Biochemist: The most distinctive residue of this site is a greasy valine in an otherwise polar loop. The target is a winged helix-turn-helix domain-containing protein from Photobacterium angustum, possibly just one domain of it, and the binder is a nanobody, numbered sequentially along its chain.

Target: MLNNYRIKNVTFCSNRAVLSNGEQQQELNFTEAKLLEILLSKVNETVLKETLKEFAWQHTVVTDSSLTKSIAKLRKALVFFFRG

Starting nanobody: QVQLVESGGGLVQAGGSLRLSCAASGYTDSIVFIGWYRQAPGKERELVAGINDVMDKIYYADSVKGRFTISRDNAKNTVYLQMNSLKPEDTAVYYCAARSIFNLPKFYWGQGTQVTVSS

This is the structural model for those sequences.
């Protein structure tokens, strides 16, 4: 796992839970940051829903709906940087 | 949206070569992974080769190392799979797959191109 991930001109700092393009930044909550971290570290793999839940909620049992909501929030933050 | 169109499949003798192409269109600036999967009859789809733009790494399955080469022409938004020293075991439908930052964790898939290697 890396501390910083690069997505084109956007940097994700997993420790600080921050997305930045050098001019603007977005803070992610803990769950969103953990989800992004594992998804970026495994972009060439299929990642099971149960693996996502375990990593992001630290072994707390959560529903598929909770996962879906968190992915949707994460997507909105990413869209801020990549769409006009 | 990203669209993927494969080409270059066909029938080839064992020991021969074939080059697959995958043309990407749409919002290609969002792609963080692009590569090739294959699926032989009765088997699960497996990753063959891929370009990971997040980690700046190229991946190859052990079964194809030294024989297959993935490359990319960014000006054409096209990814190639050069397949040399082909074996009957390489017979499969080959799919181009891409992962966009906007569609995580899902993949975009092409329709696939058949590669058949005769003995």
């Amino acid at each position: 796992m890396l501390n910083n991930y690069r997505i084109k001109n956007v940097t994700f700092c997993s420790n600080r839970a921050v997305l930045s393009n050098g001019e603007q930044q977005q803070e992610l909550n803990f769950t969103e940051a953990k989800l992004l971290e594992i998804l970026l570290s495994k972009v060439n793999e299929t990642v099971l829903k149960e693996t996502l839940k375990e990593f992001a909620w630290q072994h707390t049992v959560v529903t598929d709906s909770s996962l879906t909501k968190s992915i949707a929030k994460l997507r909105k933050a990413l869209v801020f940087f990549f769409r006009g | 949206q990203v669209q993927l169109v494969e080409s270059g499949g066909g029938l080839v003798q064992a020991g021969g070569s074939l080059r697959l192409s995958c043309a990407a269109s749409g919002y290609t600036d969002s792609i963080v992974f692009i590569g090739w999967y294959r699926q032989a009859p009765g088997k699960e789809r497996e990753l063959v080769a891929g370009i990971n733009d997040v980690m700046d790494k190229i991946y190859y399955a052990d079964s194809v190392k030294g024989r297959f080469t993935i490359s990319r022409d960014n000006a054409k938004n096209t990814v190639y799979l050069q397949m040399n020293s082909l074996k009957p075991e390489d017979t499969a439908v080959y799919y181009c797959a891409a992962r966009s930052i906007f569609n995580l964790p899902k993949f975009y898939w092409g329709q696939g191109t058949q590669v058949t290697v005769s003995s």

Structural biologist: That valine is the target's V43, and all the nanobody's CDRs start out touching it. These structures and binding effects may be plausible, but they are computed, never measured.

Biochemist: Does I101Y make the nanobody a weaker binder?

Structural biologist: No, predicted binding is about unchanged, so the starting design remains the running best. In CDR3, tyrosine covers the same target residues as isoleucine: I7, L78 and F82. The binder's P105 gains contact with target I71, while its F102 loses a backbone hydrogen bond to target R75. This greasy patch apparently accepts a ring without rewarding it.

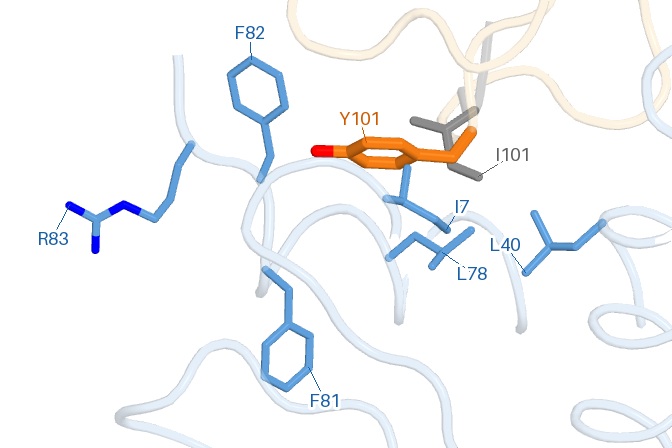
I101Y near target I7, L78 and F82, with the old side chain gray, the new one orange and the target's residues blue. Dashes in these pictures mark polar contacts in a single prediction; a bond that most other predictions lack is treated as absent in the text.

Biochemist: Is the F33L variant stronger or weaker than the running best?

Structural biologist: Weaker, by prediction, so F33 stays. This CDR1 phenylalanine lies against target V43 and N44, and with leucine no reliable binding position emerges. The loop may need the broad face of a ring.

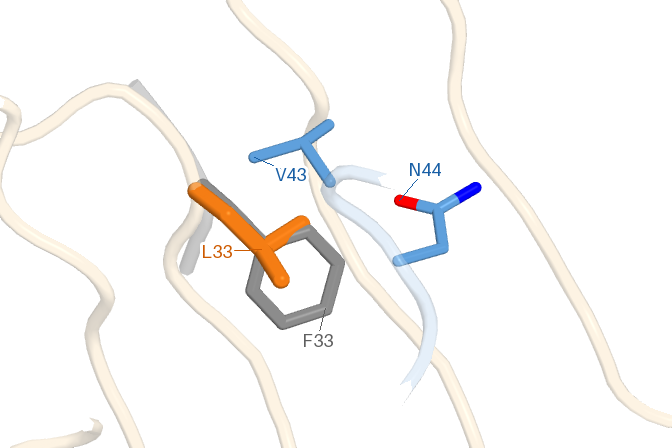
F33L beside target V43 and N44.

Biochemist: Tell me whether I101R affects binding.

Structural biologist: It seems to: predicted binding weakens sharply, and the mutation is dropped. Isoleucine rests on target I7, L78 and F82, whereas the arginine variant cannot be placed with confidence. Since tyrosine fits, the likelier problem is putting a charge on a hydrophobic surface.

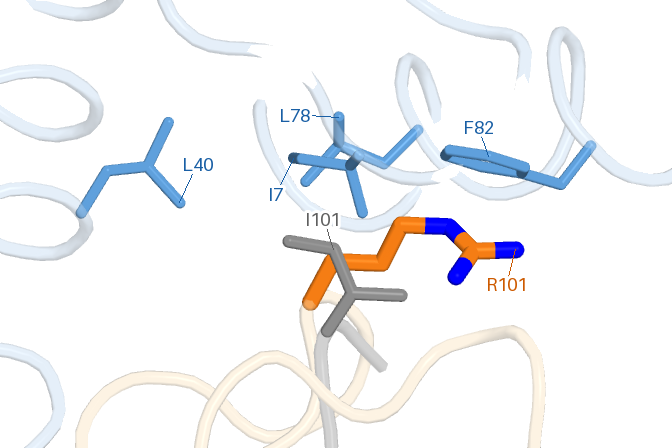
I101R with target I7, L40, L78 and F82.

Biochemist: Should I expect D53S to boost binding?

Structural biologist: No, expect essentially no change, so D53 stays. This CDR2 aspartate only grazes target K8, and serine makes no lasting contact. The binder's D29 picks up a salt bridge to K8 and its V32 meets target I7, with no net benefit.

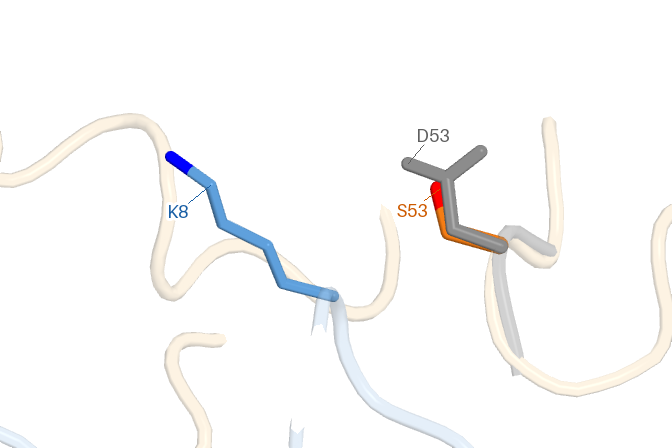
D53S near target K8.

Biochemist: Claim: the V54L variant binds better than the running best. Agree or disagree?

Structural biologist: Disagree; it is predicted to bind worse and is set aside. The CDR2 valine nestles among target Y5, L40 and V43, but leucine leaves the docking uncertain. Both are hydrophobic, so I suspect the space is too tight for a longer side chain.

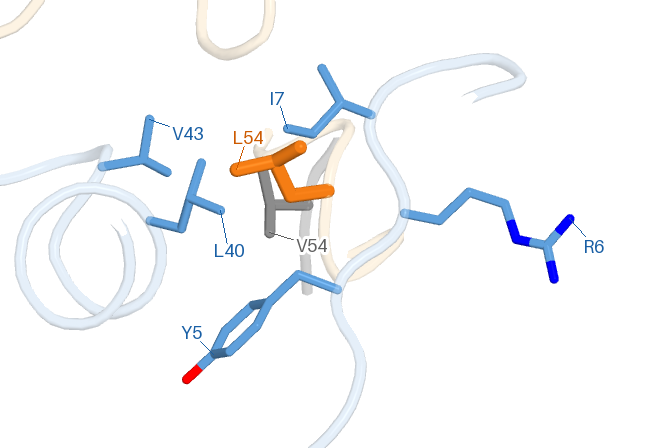
V54L among target Y5, L40 and V43.

Biochemist: Does N52I weaken binding?

Structural biologist: No, the computed binding is about level, and the running best stands. In CDR2, asparagine touches target V43, and isoleucine extends that to N44. The binder's D29 pairs with target K8, while its V32 takes over from I101 on target I7. The added hydrophobic bulk seems to buy little.

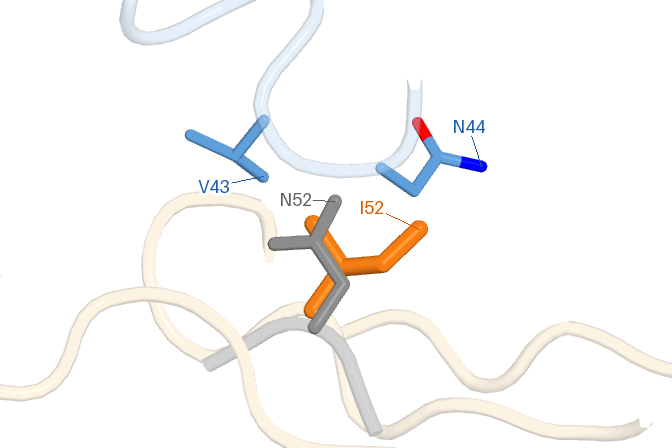
N52I beside target V43 and N44.

Biochemist: Is the F102L variant stronger or weaker?

Structural biologist: Much stronger in the prediction, and it becomes the running best. Like phenylalanine, this CDR3 leucine packs against the target's helical L78, V79 and F82 and hydrogen-bonds through its backbone to R75. The binder's M55 gains target S41, and its V32 leaves target V43. Those small shifts don't explain the gain; perhaps leucine simply fits the helix more snugly.

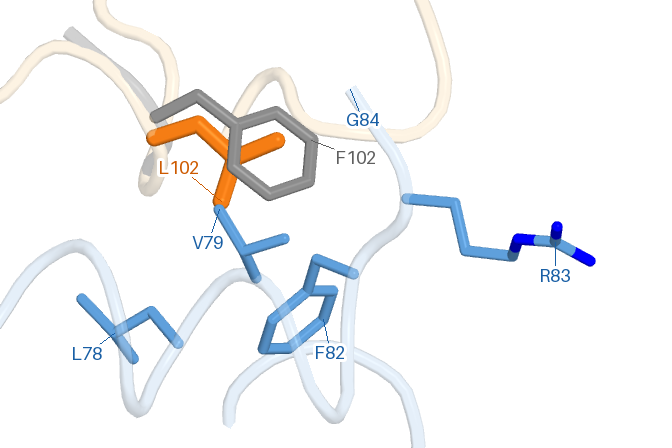
F102L against target L78, V79 and F82.

Biochemist: Tell me whether D53E together with P105K affects binding.

Structural biologist: It seems to: modelled binding weakens, so neither is kept. Position 53 goes from brushing target R6 and K8 to brushing R6 alone, and position 105, in CDR3, trades a glancing contact with target L39 for one with I71. Despite some new packing elsewhere, the binder's R99 loses its hydrogen bond to the target's K42 backbone, and its F107 leaves target E45. Either mutation could be responsible.

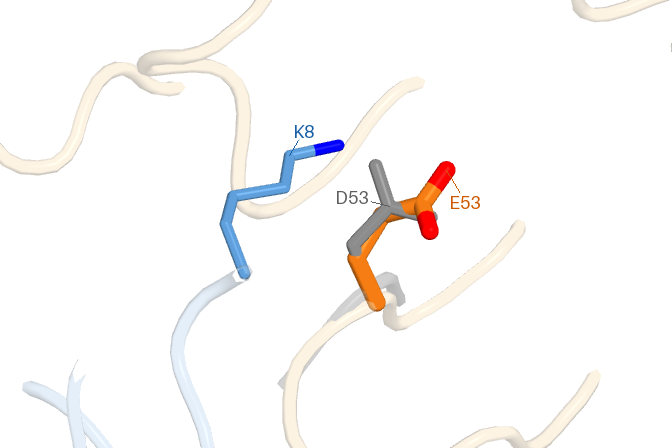
D53E near target K8.

Biochemist: Should I expect F107L to boost binding?

Structural biologist: Yes, a boost is predicted, and this is the new running best. The CDR3 phenylalanine leans on target E45, while leucine has no stable contact. The binder's V32, I101 and P105 now pack on target V43, L40 and L39 respectively, although its R99 loses the bond to K42. Removing the ring may let CDR3 settle onto the hydrophobic surface.

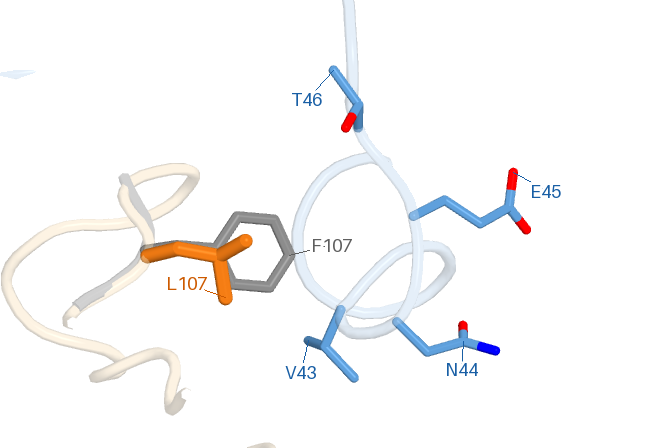
F107L near target N44, E45 and T46.

Biochemist: Claim: the variant with N52S and R99K beats the running best. Agree or disagree?

Structural biologist: Agree, it is predicted to bind better, and both mutations carry forward. Serine 52 withdraws to the edge of target V43. In CDR3, lysine 99 does what arginine did, packing on V43 and donating hydrogen bonds to the V43 and E45 backbone. The binder's D29, I31 and D53 now engage target K8, while its V32 and I101 release target V43 and L40. Smaller side chains may allow this reseating, but neither mutation can be credited alone.

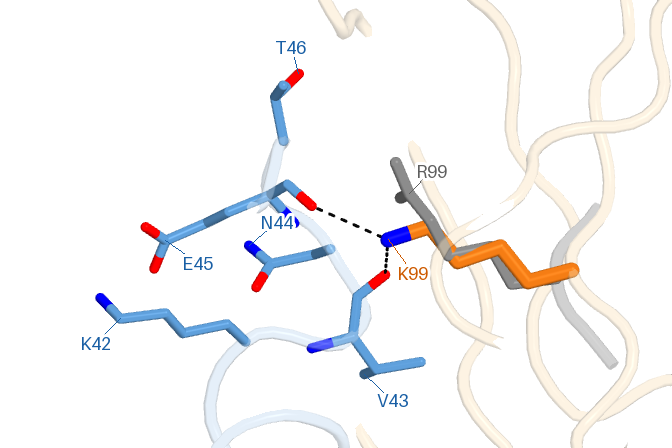
R99K at the target loop around V43, N44 and E45.

Biochemist: Does F33D make it a weaker binder?

Structural biologist: Yes, far weaker by prediction, so it is discarded. Aspartate still touches target V43 and N44 and even adds a hydrogen bond to the N44 backbone. But although other binder residues move in, V54 and K99 lose packing and a hydrogen bond, respectively, at V43, and Y59 leaves N44. As with leucine, the missing ring probably matters, and a charge suits the target's valine poorly.

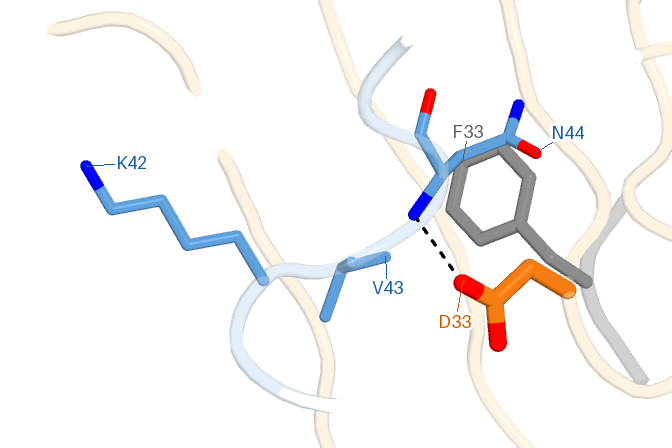
F33D beside target K42, V43 and N44.

Biochemist: Is the variant with M55Y and N103D stronger or weaker?

Structural biologist: Predicted to be much weaker, and neither is retained. In CDR2, tyrosine keeps methionine's contacts with target L2, Y5 and R6 and adds a hydrogen bond to the N4 backbone. In CDR3, position 103 goes from grazing target R75 to forming a salt bridge with it. However, the binder's V54 comes off target I7, L40 and V43. That lost packing may outweigh the polar gains, whichever mutation causes it.

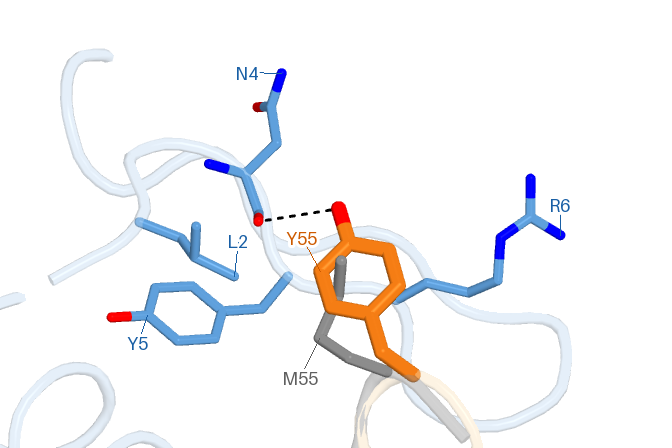
M55Y along target L2, N4, Y5 and R6.

Biochemist: Tell me whether L104F affects binding.

Structural biologist: It seems to: computed binding weakens, so L104 stays. This CDR3 leucine touches target L39, and phenylalanine also reaches I71, L74 and L78. Framework residues gain contact with target N44, but the binder's P105 loses L39. The larger ring may displace its neighbor, though the contacts alone don't account for the decline.

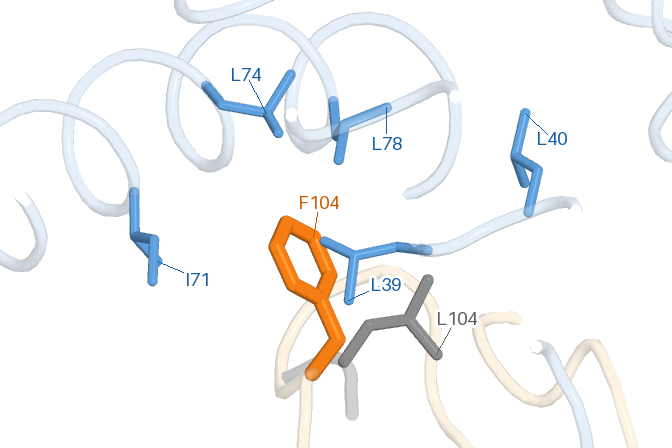
L104F among target L39, I71, L74 and L78.

Biochemist: Should I expect V32F to boost binding?

Structural biologist: No, expect a decline, so V32 stays. In CDR1, valine sits on target I7, whereas phenylalanine lands on V43. The binder's V54 loses V43, and its L102 loses both target L78 and the hydrogen bond to R75. New contacts at target N44 and K8 apparently don't compensate for a ring that crowds the center.

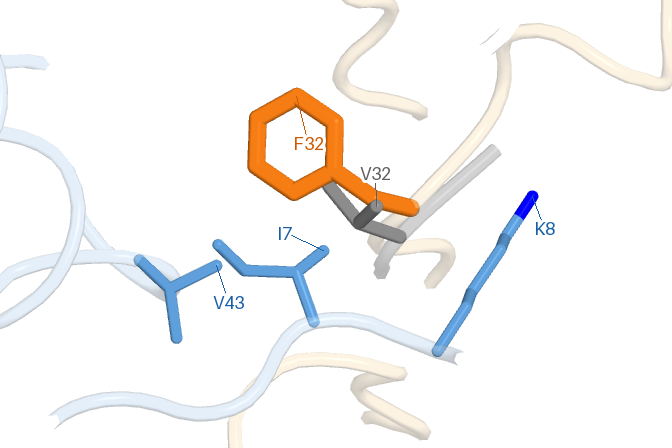
V32F near target I7, K8 and V43.

Biochemist: Claim: the variant with S30I and L104H is a better binder. Agree or disagree?

Structural biologist: Disagree; it is predicted to bind far worse, and both are dropped. Position 30, in CDR1, moves from the fringe of target K8 onto L78 and F82, while position 104 abandons target L39 for K49 and L52. The binder's D29 and I31 lose their backbone bonds to K8, and D29 pairs with target R75 instead. The whole nanobody seems to shift, and I can't assign that to one mutation.

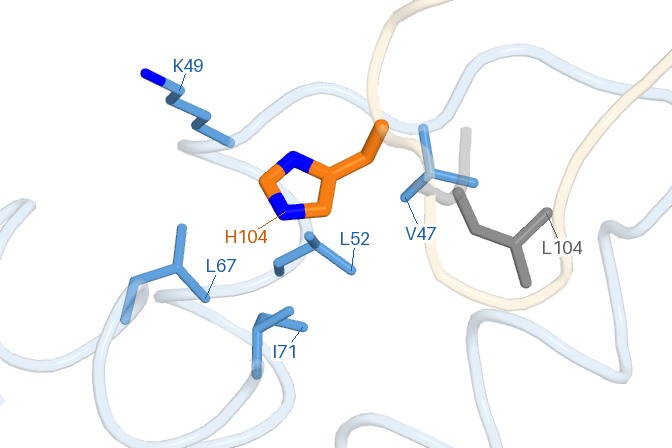
L104H near target V47, K49 and L52, with the old binder laid onto the new pose.

Biochemist: Does Y27I weaken binding?

Structural biologist: No, predicted binding barely differs, and the running best is unchanged. This CDR1 tyrosine hydrogen-bonds to the target's F82 backbone in the starting design, but here neither it nor isoleucine holds a contact, which probably explains the indifference.

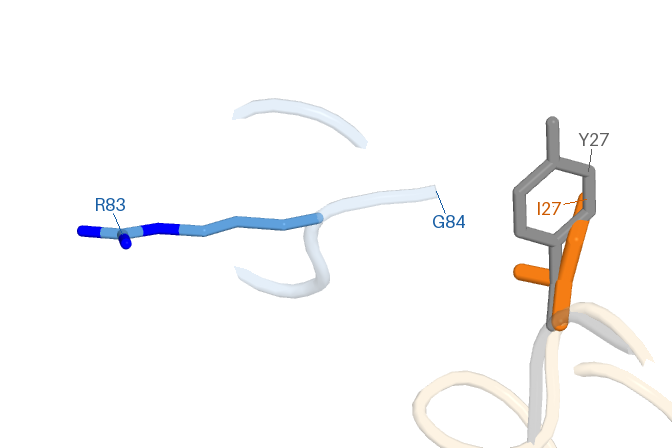
Y27I near target R83 and G84.

Biochemist: Is the variant with Y27L and V54F stronger or weaker?

Structural biologist: Weaker in the model, so neither is adopted. Leucine 27 merely skims target R83 and G84. Phenylalanine 54 keeps target I7 and L40 and adds Y5 and S41, but gives up V43. The binder's I101 gains packing, while its V32, M55 and P105 each lose some. Given V54L and Y27I, I suspect the bulk at 54, though this pair doesn't isolate it.

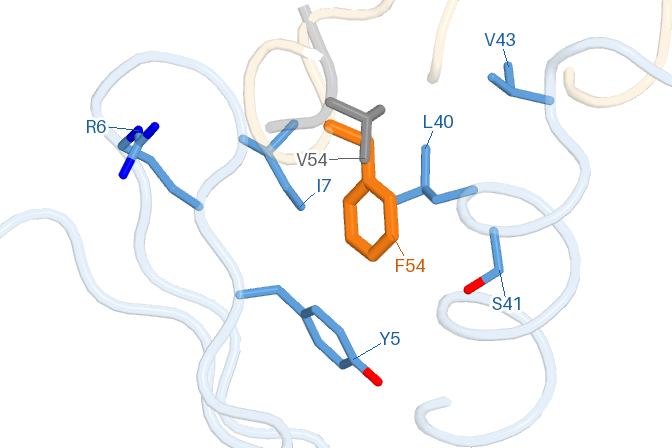
V54F among target Y5, I7, L40, S41 and V43.

Biochemist: Which design comes out best overall?

Structural biologist: The one carrying F102L, F107L, N52S and R99K. It is predicted to bind far better than the start, with a confidently modelled interface.

Its sequence: QVQLVESGGGLVQAGGSLRLSCAASGYTDSIVFIGWYRQAPGKERELVAGISDVMDKIYYADSVKGRFTISRDNAKNTVYLQMNSLKPEDTAVYYCAAKSILNLPKLYWGQGTQVTVSS

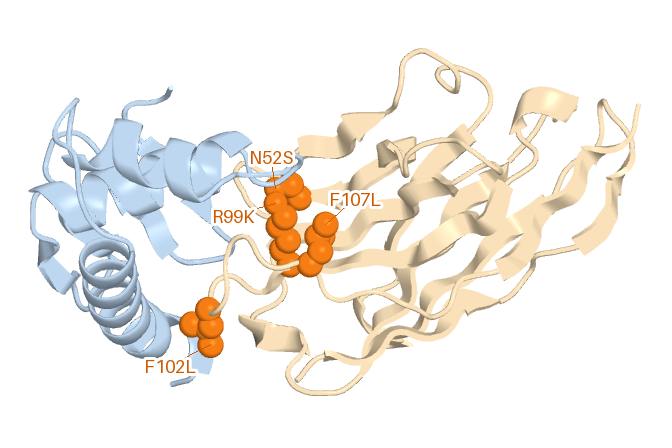
The whole final complex, with the target pale blue, the binder pale orange and the side chains that differ from the start as orange spheres.

Biochemist: So what does this target want from a binder?

Structural biologist: The predictions favor enclosing the target's V43 loop with an aromatic ring at binder position 33, a compact valine at 54, and a basic side chain at 99 that reaches the loop's backbone. On the target's helices, they favor moderately sized hydrophobic residues from CDR3: isoleucine at 101 on L78 and F82, though tyrosine is tolerated, leucine at 102 on L78 and V79, and leucine at 104 with proline at 105 on L39. Leucine also does better than phenylalanine at 107, at the rim.

Along the target's N-terminal strand, the best model has backbone hydrogen bonds from binder D29 and I31 to K8 and from M55 to R6, with binder D53 and D56 forming salt bridges to K8 and R6. Serine at 52 is favored alongside lysine at 99, and position 27 seems to matter little.

The predictions disfavor charge at 33 or 101, losing the ring at 33, and extra bulk at 32, 54 or 104. They also warn against gaining polar contacts at the expense of the packing around target V43.